The target is a PARP-type domain-containing protein from Chitinophagaceae.

Target sequence: MALIFLGQSTCALCGQLLMPGEQVKGLPAISNTIHSLYKYFDCVFHLQCFQNWDKKEEALNLVKEEKQKFKNSEYFKEMAAKYGIPKWLEEDD

Starting nanobody (VHH), numbered sequentially along the chain: QLQLVESGGGLVQAGGSMRLSCAASRNIVNGAVGWHRQAPGKQRELVAKIDDDDTDYADSVKGRFTISRDNTKNTVYLQMNSLKVEDTAVYYCAASDPQRMRWYWGQGTQVTVSS

Folding the sequences together gives this model.
């Protein structure tokens, strides 16, 4: 999967460069590689593009499912015990 | 894969100051980042953490250490003032990456405070 460097990555919806200082939204990788929306995961978007996307809610539900799988993993349990639970994982958006 | 590289460590006299840097090989924006330390024969302990706008510090360093982040450089800093011999340790940075749902840490940098 591609590393995200501002000024070198493109929005997965509009195809334009993501410039420093622009508001962006990222989606994590997901395990369901055959889902029709799979190509939009492990990607970054302009915030406005993401908010206007007609599949936004379906995508957010997939994120919710993936976060739940991750919270049940042994890796998460070990790392959270060592380092605490980060905010991005404690909040359901 | 995210790489974290610490720098800035070395030898310093008690009462002195030192700034550590943790450079990331890609952005760590929106991740939680912390500095940990491990003295010989002791358990690794959290020293300072920055998560969004919130900072938190171990009691032993409050008022002396400051964590900060420069997202344009993918770098987190630990400013250490009024150093004590008890601060001698290997200092590690660790980051949680919301994009990959994974924690990473660096190789560590030695800080030695002499009396």
């Amino acid at each position: 999967m591609a590393l995200i460097f501002l000024g070198q990555s493109t929005c997965a919806l509009c195809g334009q460069l993501l410039m420093p200082g622009e508001q962006v939204k990222g989606l994590p990788a997901i395990s369901n590689t055959i889902h029709s929306l799979y190509k939009y995961f492990d990607c970054v978007f302009h915030l406005q593009c993401f908010q206007n996307w007609d599949k936004k809610e379906e995508a957010l539900n997939l994120v919710k499912e993936e976060k739940q799988k991750f919270k049940n993993s042994e890796y998460f349990k070990e790392m959270a015990a060592k380092y605490g639970i980060p905010k991005w994982l404690e909040e359901d958006d | 894969q995210l790489q974290l590289v610490e720098s800035g460590g070395g030898l310093v006299q008690a009462g002195g100051s030192m700034r550590l840097s943790c450079a990331a090989s890609r952005n760590i924006v929106n991740g939680a980042v912390g500095w940990h330390r491990q003295a010989p024969g002791k358990q690794r302990e959290l020293v300072a953490k920055i998560d969004d706008d919130d900072t938190d510090y171990a009691d032993s360093v409050k008022g002396r250490f400051t964590i900060s982040r420069d997202n344009t450089k993918n770098t987190v800093y630990l400013q250490m003032n009024s150093l004590k011999v008890e601060d001698t340790a290997v200092y590690y940075c660790a980051a949680s990456d919301p994009q990959r749902m994974r924690w990473y840490w660096g190789q560590g940098t030695q800080v030695t405070v002499s009396s």

All structures and binding effects described here are computed predictions, not measurements.

## Mutant 1: M101→E

The binder's CDR3 change M101→E has a negative predicted effect. Methionine lies against target P28, E66, K67, F70 and W88, whereas the mutant cannot be placed reliably. A carboxylate is probably unwelcome between aromatic rings and beside the acidic E66. The starting sequence remains the working design.

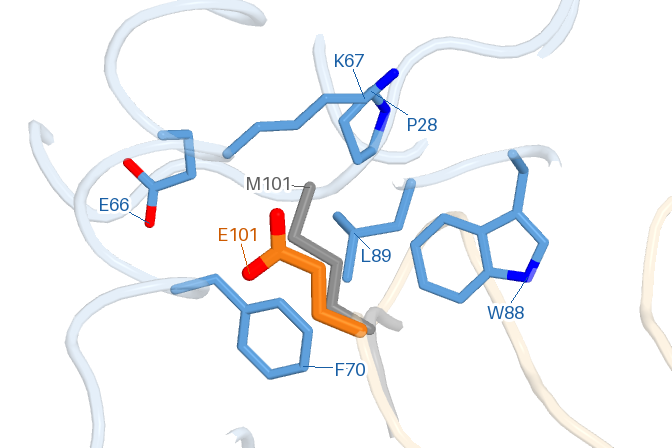
M101→E laid onto the earlier pose near target P28, E66, K67, F70 and W88, with the old side chain gray, the new one orange and target residues blue. Throughout, dashed lines are the polar contacts of just the one model drawn; the text goes by what most predictions agree on, which may be fewer bonds.

## Mutant 2: D97→G

Computed binding goes down with D97→G in CDR3. The aspartate only grazes target W88, so lost contacts hardly explain why the mutant's binding mode is uncertain. Glycine may make the loop too flexible.

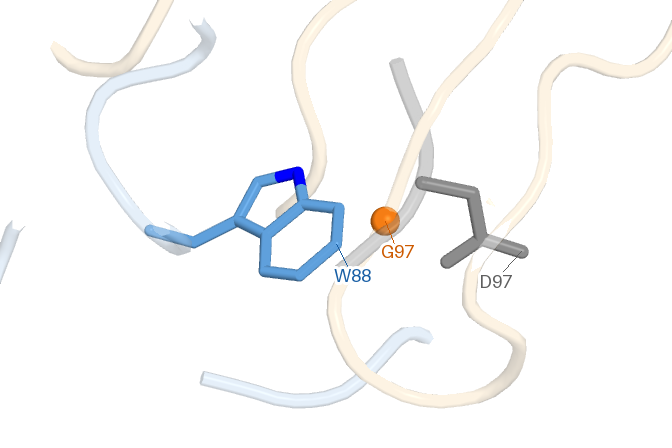
D97→G beside target W88.

## Mutant 3: D51→Y

With D51→Y in CDR2, predicted affinity falls. The aspartate rests against target K87 and hydrogen-bonds to its backbone. No dependable complex emerges with tyrosine, whose ring may be too bulky to preserve this close polar contact.

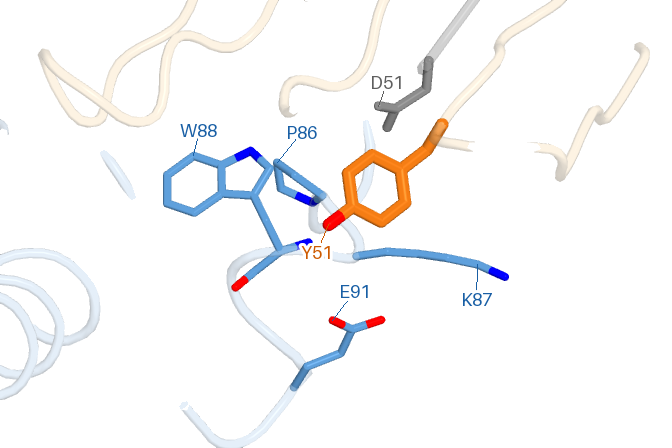
D51→Y with target P86, K87, W88 and E91.

## Mutant 4: D97→Y

D97→Y leaves computed binding about level and is not kept. Tyrosine, like aspartate, only brushes target W88, while contacts elsewhere are both gained and lost. Tolerance of such a different residue suggests that glycine's drawback here is flexibility rather than loss of charge.

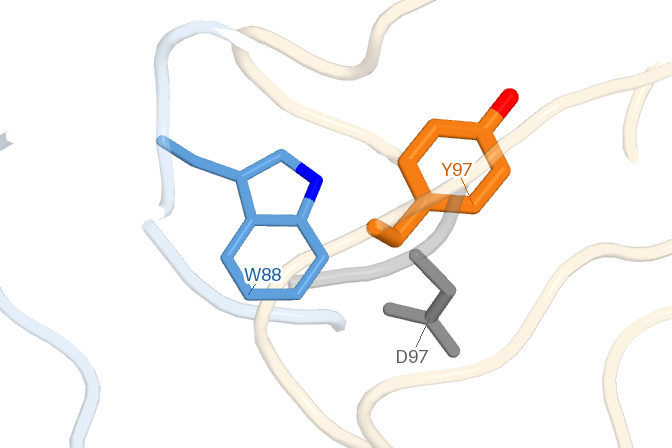
D97→Y beside target W88.

## Mutant 5: G31→V and P98→A

Combining G31→V in CDR1 with P98→A in CDR3 has a negative predicted effect. In the working design, P98 sits against target W88 and G31 skims it; the mutant has no trustworthy placement. Either removing the rigid proline or adding bulk at position 31 could be responsible.

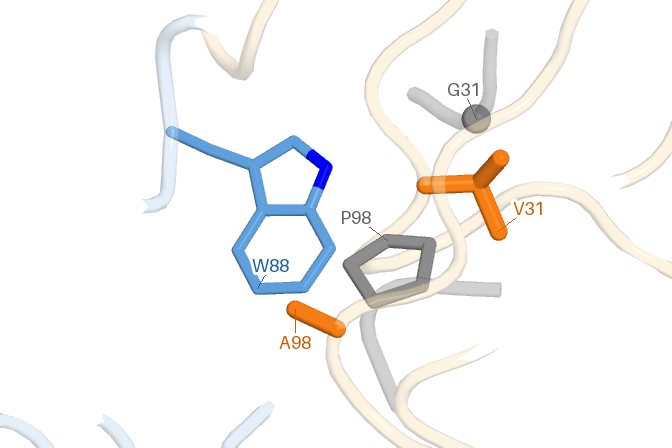
P98→A and G31→V around target W88.

## Mutant 6: R26→G

The predicted effect of R26→G in CDR1 is neutral, and the working design stays as it is. Arginine makes only glancing contact with target F5, as glycine does with I4 and F5, so there seems little to lose.

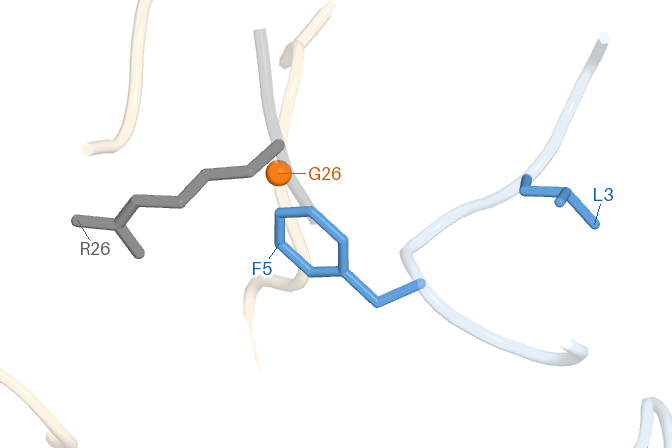
R26→G near target L3 and F5.

## Mutant 7: A32→L

Predicted affinity rises with A32→L in CDR1, and this mutant becomes the working design. Alanine scarcely reaches target P86, whereas leucine settles against both G84 and P86, plausibly filling space beside this target loop. The binder also shifts: its Q99 gains a hydrogen bond to target D42 and loses one to the C43 backbone, and its D52 approaches the like-charged target E91.

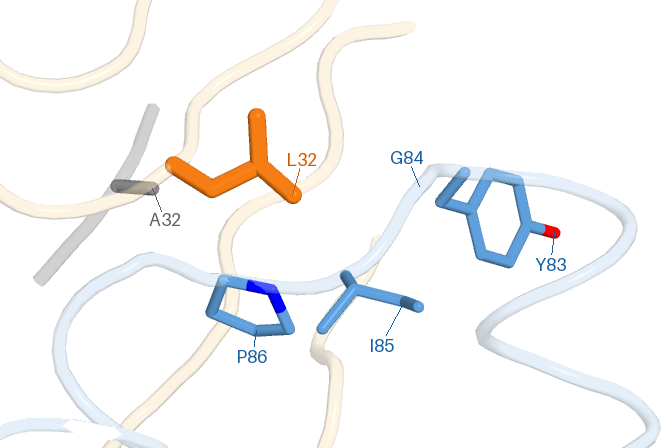
A32→L with target Y83, G84, I85 and P86.

## Mutant 8: R102→I

R102→I in CDR3 sends computed binding sharply down. Arginine lies along target Y75, but the mutant finds no convincing arrangement. Short, β-branched isoleucine probably cannot cover the ring as a long, cationic side chain does, and it may distort the loop.

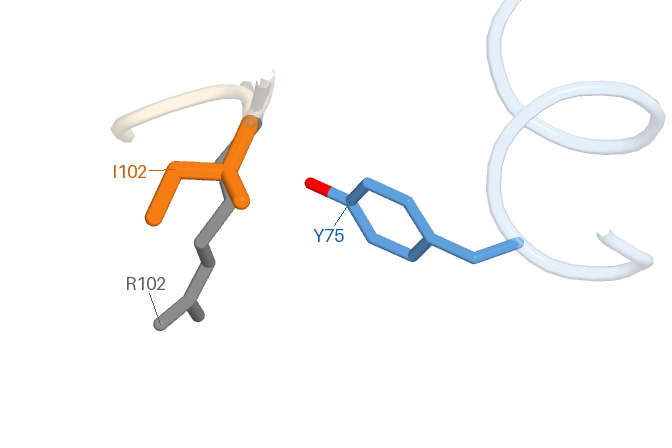
R102→I beside target Y75.

## Mutant 9: L32→R and M101→F

When L32→R and M101→F are made together, predicted affinity falls. Arginine keeps the contact with target P86 and hydrogen-bonds to the backbone of Y83 and G84, while phenylalanine meets the same target residues as methionine. The binder moves, and its S96 loses contact with target P86. Added hydrogen bonds thus do not ensure a gain, though this pair alone cannot show which change carries the cost.

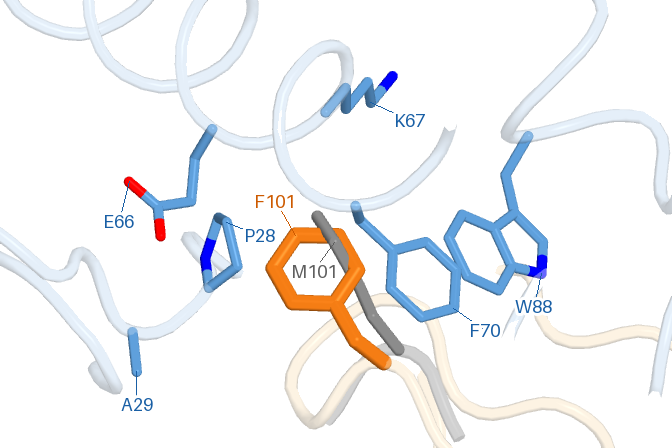
M101→F among target P28, E66, K67, F70 and W88.

## Mutant 10: R100→S

The CDR3 change R100→S has a strongly negative predicted effect. Arginine forms a salt bridge with target D42, which short, neutral serine cannot supply. The mutant's position on the target becomes uncertain, suggesting that this charge pair helps anchor the loop.

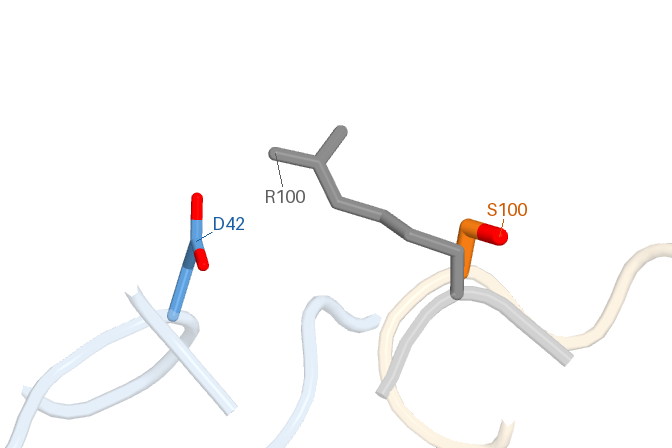
R100→S beside target D42.

## Mutant 11: L32→V

Predicted affinity falls steeply with L32→V. Leucine covers target G84 and P86, whereas valine yields no reliable complex. Since the smaller alanine supports a defined complex, shorter reach is an incomplete explanation; branching next to the backbone may fit poorly here.

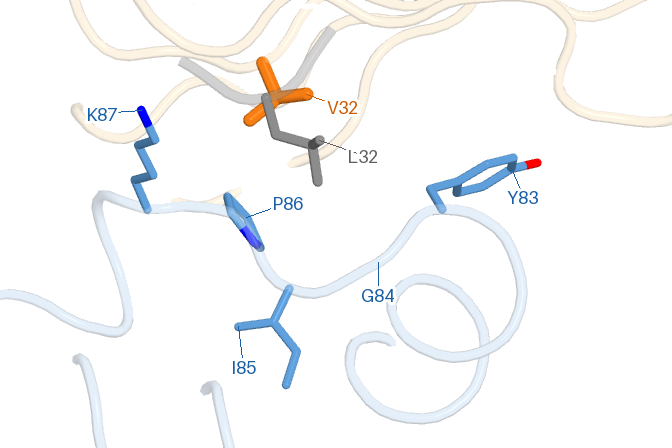
L32→V alongside target Y83 through K87.

## Mutant 12: R102→F

With R102→F, computed binding goes down. Phenylalanine still leans on target Y75, and binder Q99 gains packing against target D42, so the contacts do not explain the loss. Together with the isoleucine result, this suggests that arginine's charge or flexible length matters.

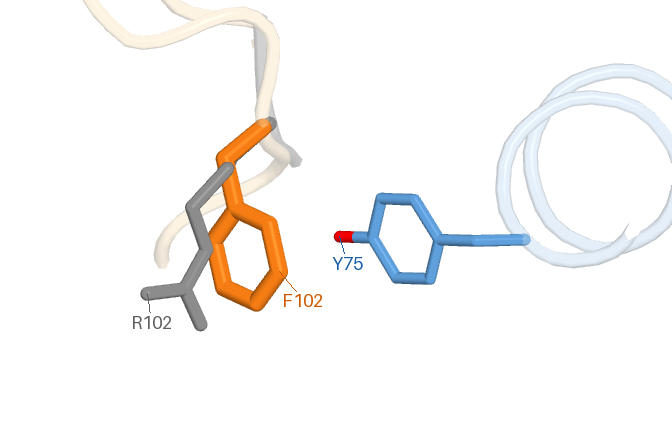
R102→F beside target Y75.

## Mutant 13: V29→G and Q99→R

V29→G in CDR1 and Q99→R in CDR3 together have a positive predicted effect, and both enter the working design. Binder position 29 has no consistent target contact before or after. Q99 hydrogen-bonds to target D42 and the backbones of L27 and A29. Arginine retains the backbone-to-backbone bond with A29, lies against I4 and D42, bonds to the backbones of M1 and D42, and forms a salt bridge with D42.

Binder D52 also no longer sits close to target E91. The new salt bridge is a plausible source of the gain, but neither change is tested alone.

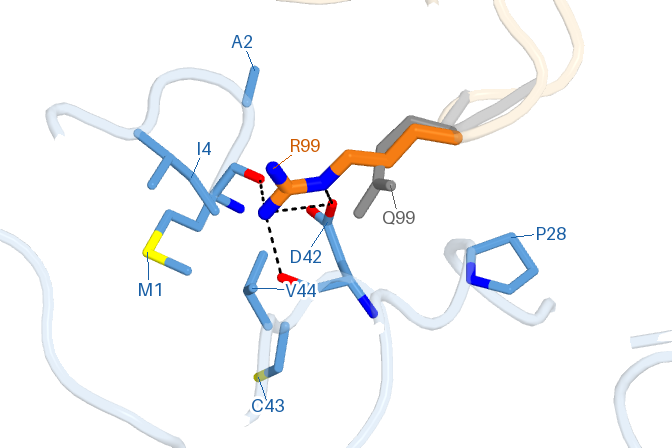
Q99→R with target M1, A2, I4, P28 and D42.

## Mutant 14: M101→F

On its own, M101→F leaves predicted affinity essentially unchanged, and methionine is retained. Both side chains contact target P28, E66, K67, F70 and W88, so the site appears to accept either large hydrophobic residue. This points to L32→R as the likelier liability in mutant 9, although the background differs.

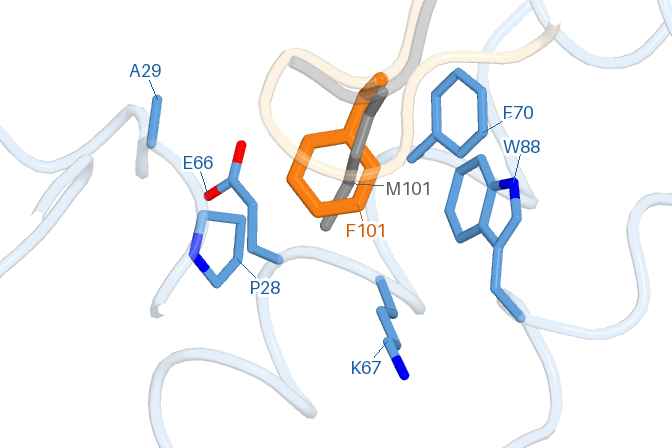
M101→F surrounded by target P28, A29, E66, K67, F70 and W88.

## Mutant 15: S96→D

Computed binding goes far down with S96→D in CDR3. Serine fits against target P86 and W88 and hydrogen-bonds to the latter, while the mutant lacks a well-defined placement. Aspartate probably brings too much bulk and charge to this largely nonpolar spot.

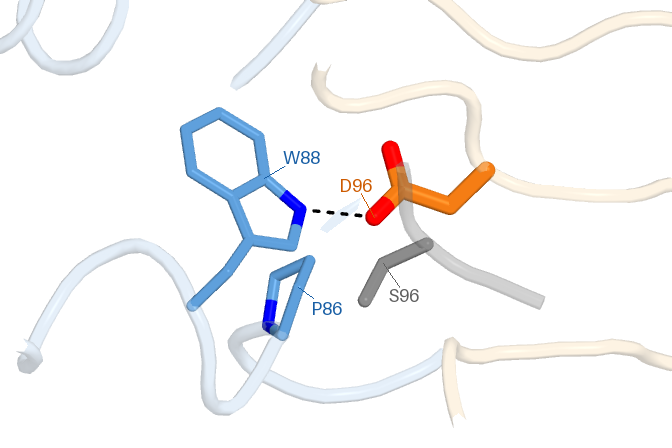
S96→D next to target P86 and W88.

## Mutant 16: W103→Y

With W103→Y in CDR3, predicted affinity rises, and the change is carried forward. Tryptophan touches target F70, Y75, F76, M79, Y83 and P86. Tyrosine keeps the packing against M79 and Y83 and the hydrogen bond from its own backbone to Y75, and adds a bond to the backbone of G84.

Elsewhere, binder R44 gains a hydrogen bond to target Y83, and binder R99 gains one to the target A2 backbone. A smaller ring with a well-placed hydroxyl may suit this site better than broader nonpolar coverage.

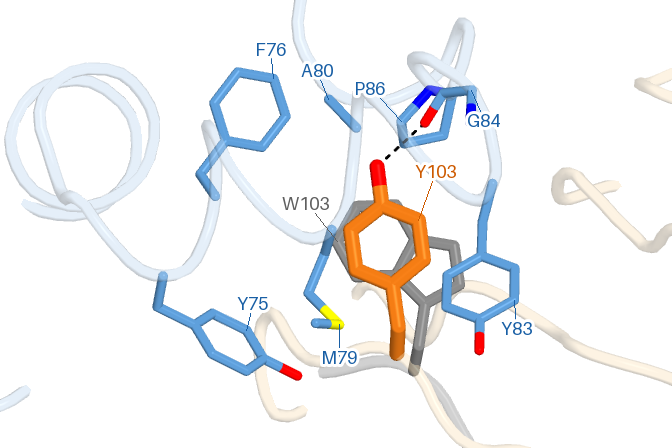
W103→Y among target Y75, F76, M79, Y83, G84 and P86.

## Mutant 17: R26→Y

R26→Y has little predicted effect and is not adopted. Arginine now rests on target M1 and L3, whereas tyrosine only skims A2. Binder Y103 gains contact with target Y75, and binder R99 loses its bond to the A2 backbone. As with glycine, the result suggests that position 26 contributes little.

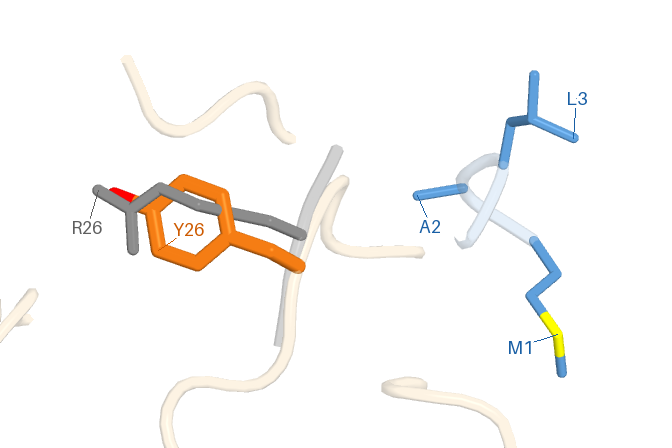
R26→Y near target M1, A2 and L3.

## Mutant 18: S96→D

Repeated in the working design that carries Y103, S96→D again has a strongly negative predicted effect. Serine still contacts target P86 and hydrogen-bonds to W88, and aspartate again leaves the complex unresolved. The smaller ring at binder position 103 apparently does not relieve the mismatch.

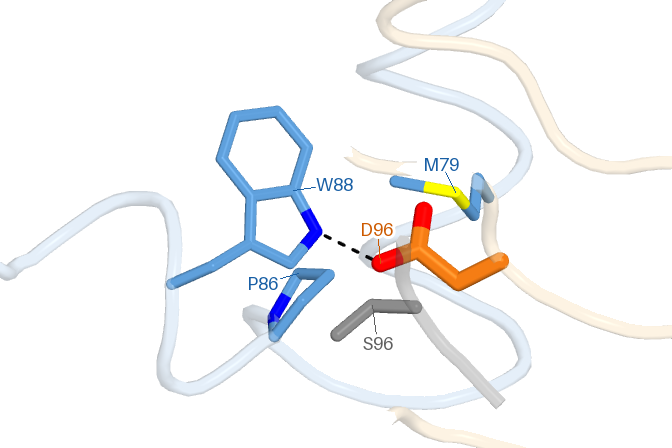
S96→D with target M79, P86 and W88.

## Final design and target preferences

The best design is mutant 16, which carries V29→G, A32→L, Q99→R and W103→Y. Its computed binding is far above that of the starting sequence, and its interface is predicted with moderate confidence.

Final sequence: QLQLVESGGGLVQAGGSMRLSCAASRNIGNGLVGWHRQAPGKQRELVAKIDDDDTDYADSVKGRFTISRDNTKNTVYLQMNSLKVEDTAVYYCAASDPRRMRYYWGQGTQVTVSS

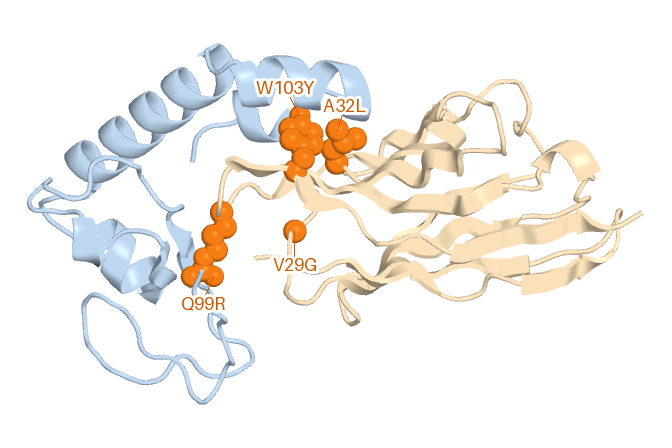
The final complex, with the target pale blue, the binder pale orange and side chains that differ from the start as orange spheres.

The predictions favor an interface carried mainly by CDR3. Arginines at binder positions 99 and 100 pair with target D42, although R99 is assessed only together with G29, and another at 102 lies against target Y75. Position 101 suits methionine or phenylalanine near target F70 and W88, and position 103 suits a tyrosine that reaches the G84 backbone.

Along target Y83 to W88, the favored binder residues are leucine at 32, aspartate at 51 and a small, neutral serine at 96. Framework residues H36, R44 and W105 also meet target Y83, and binder D54 pairs with K87, but these are untested. Binder position 26 is permissive, and 97 accepts tyrosine.

The predictions disfavor acidic residues at 96 and 101, valine and probably arginine at 32, tyrosine at 51, glycine at 97, the combination of G31→V and P98→A, and loss of arginine at 100 or 102.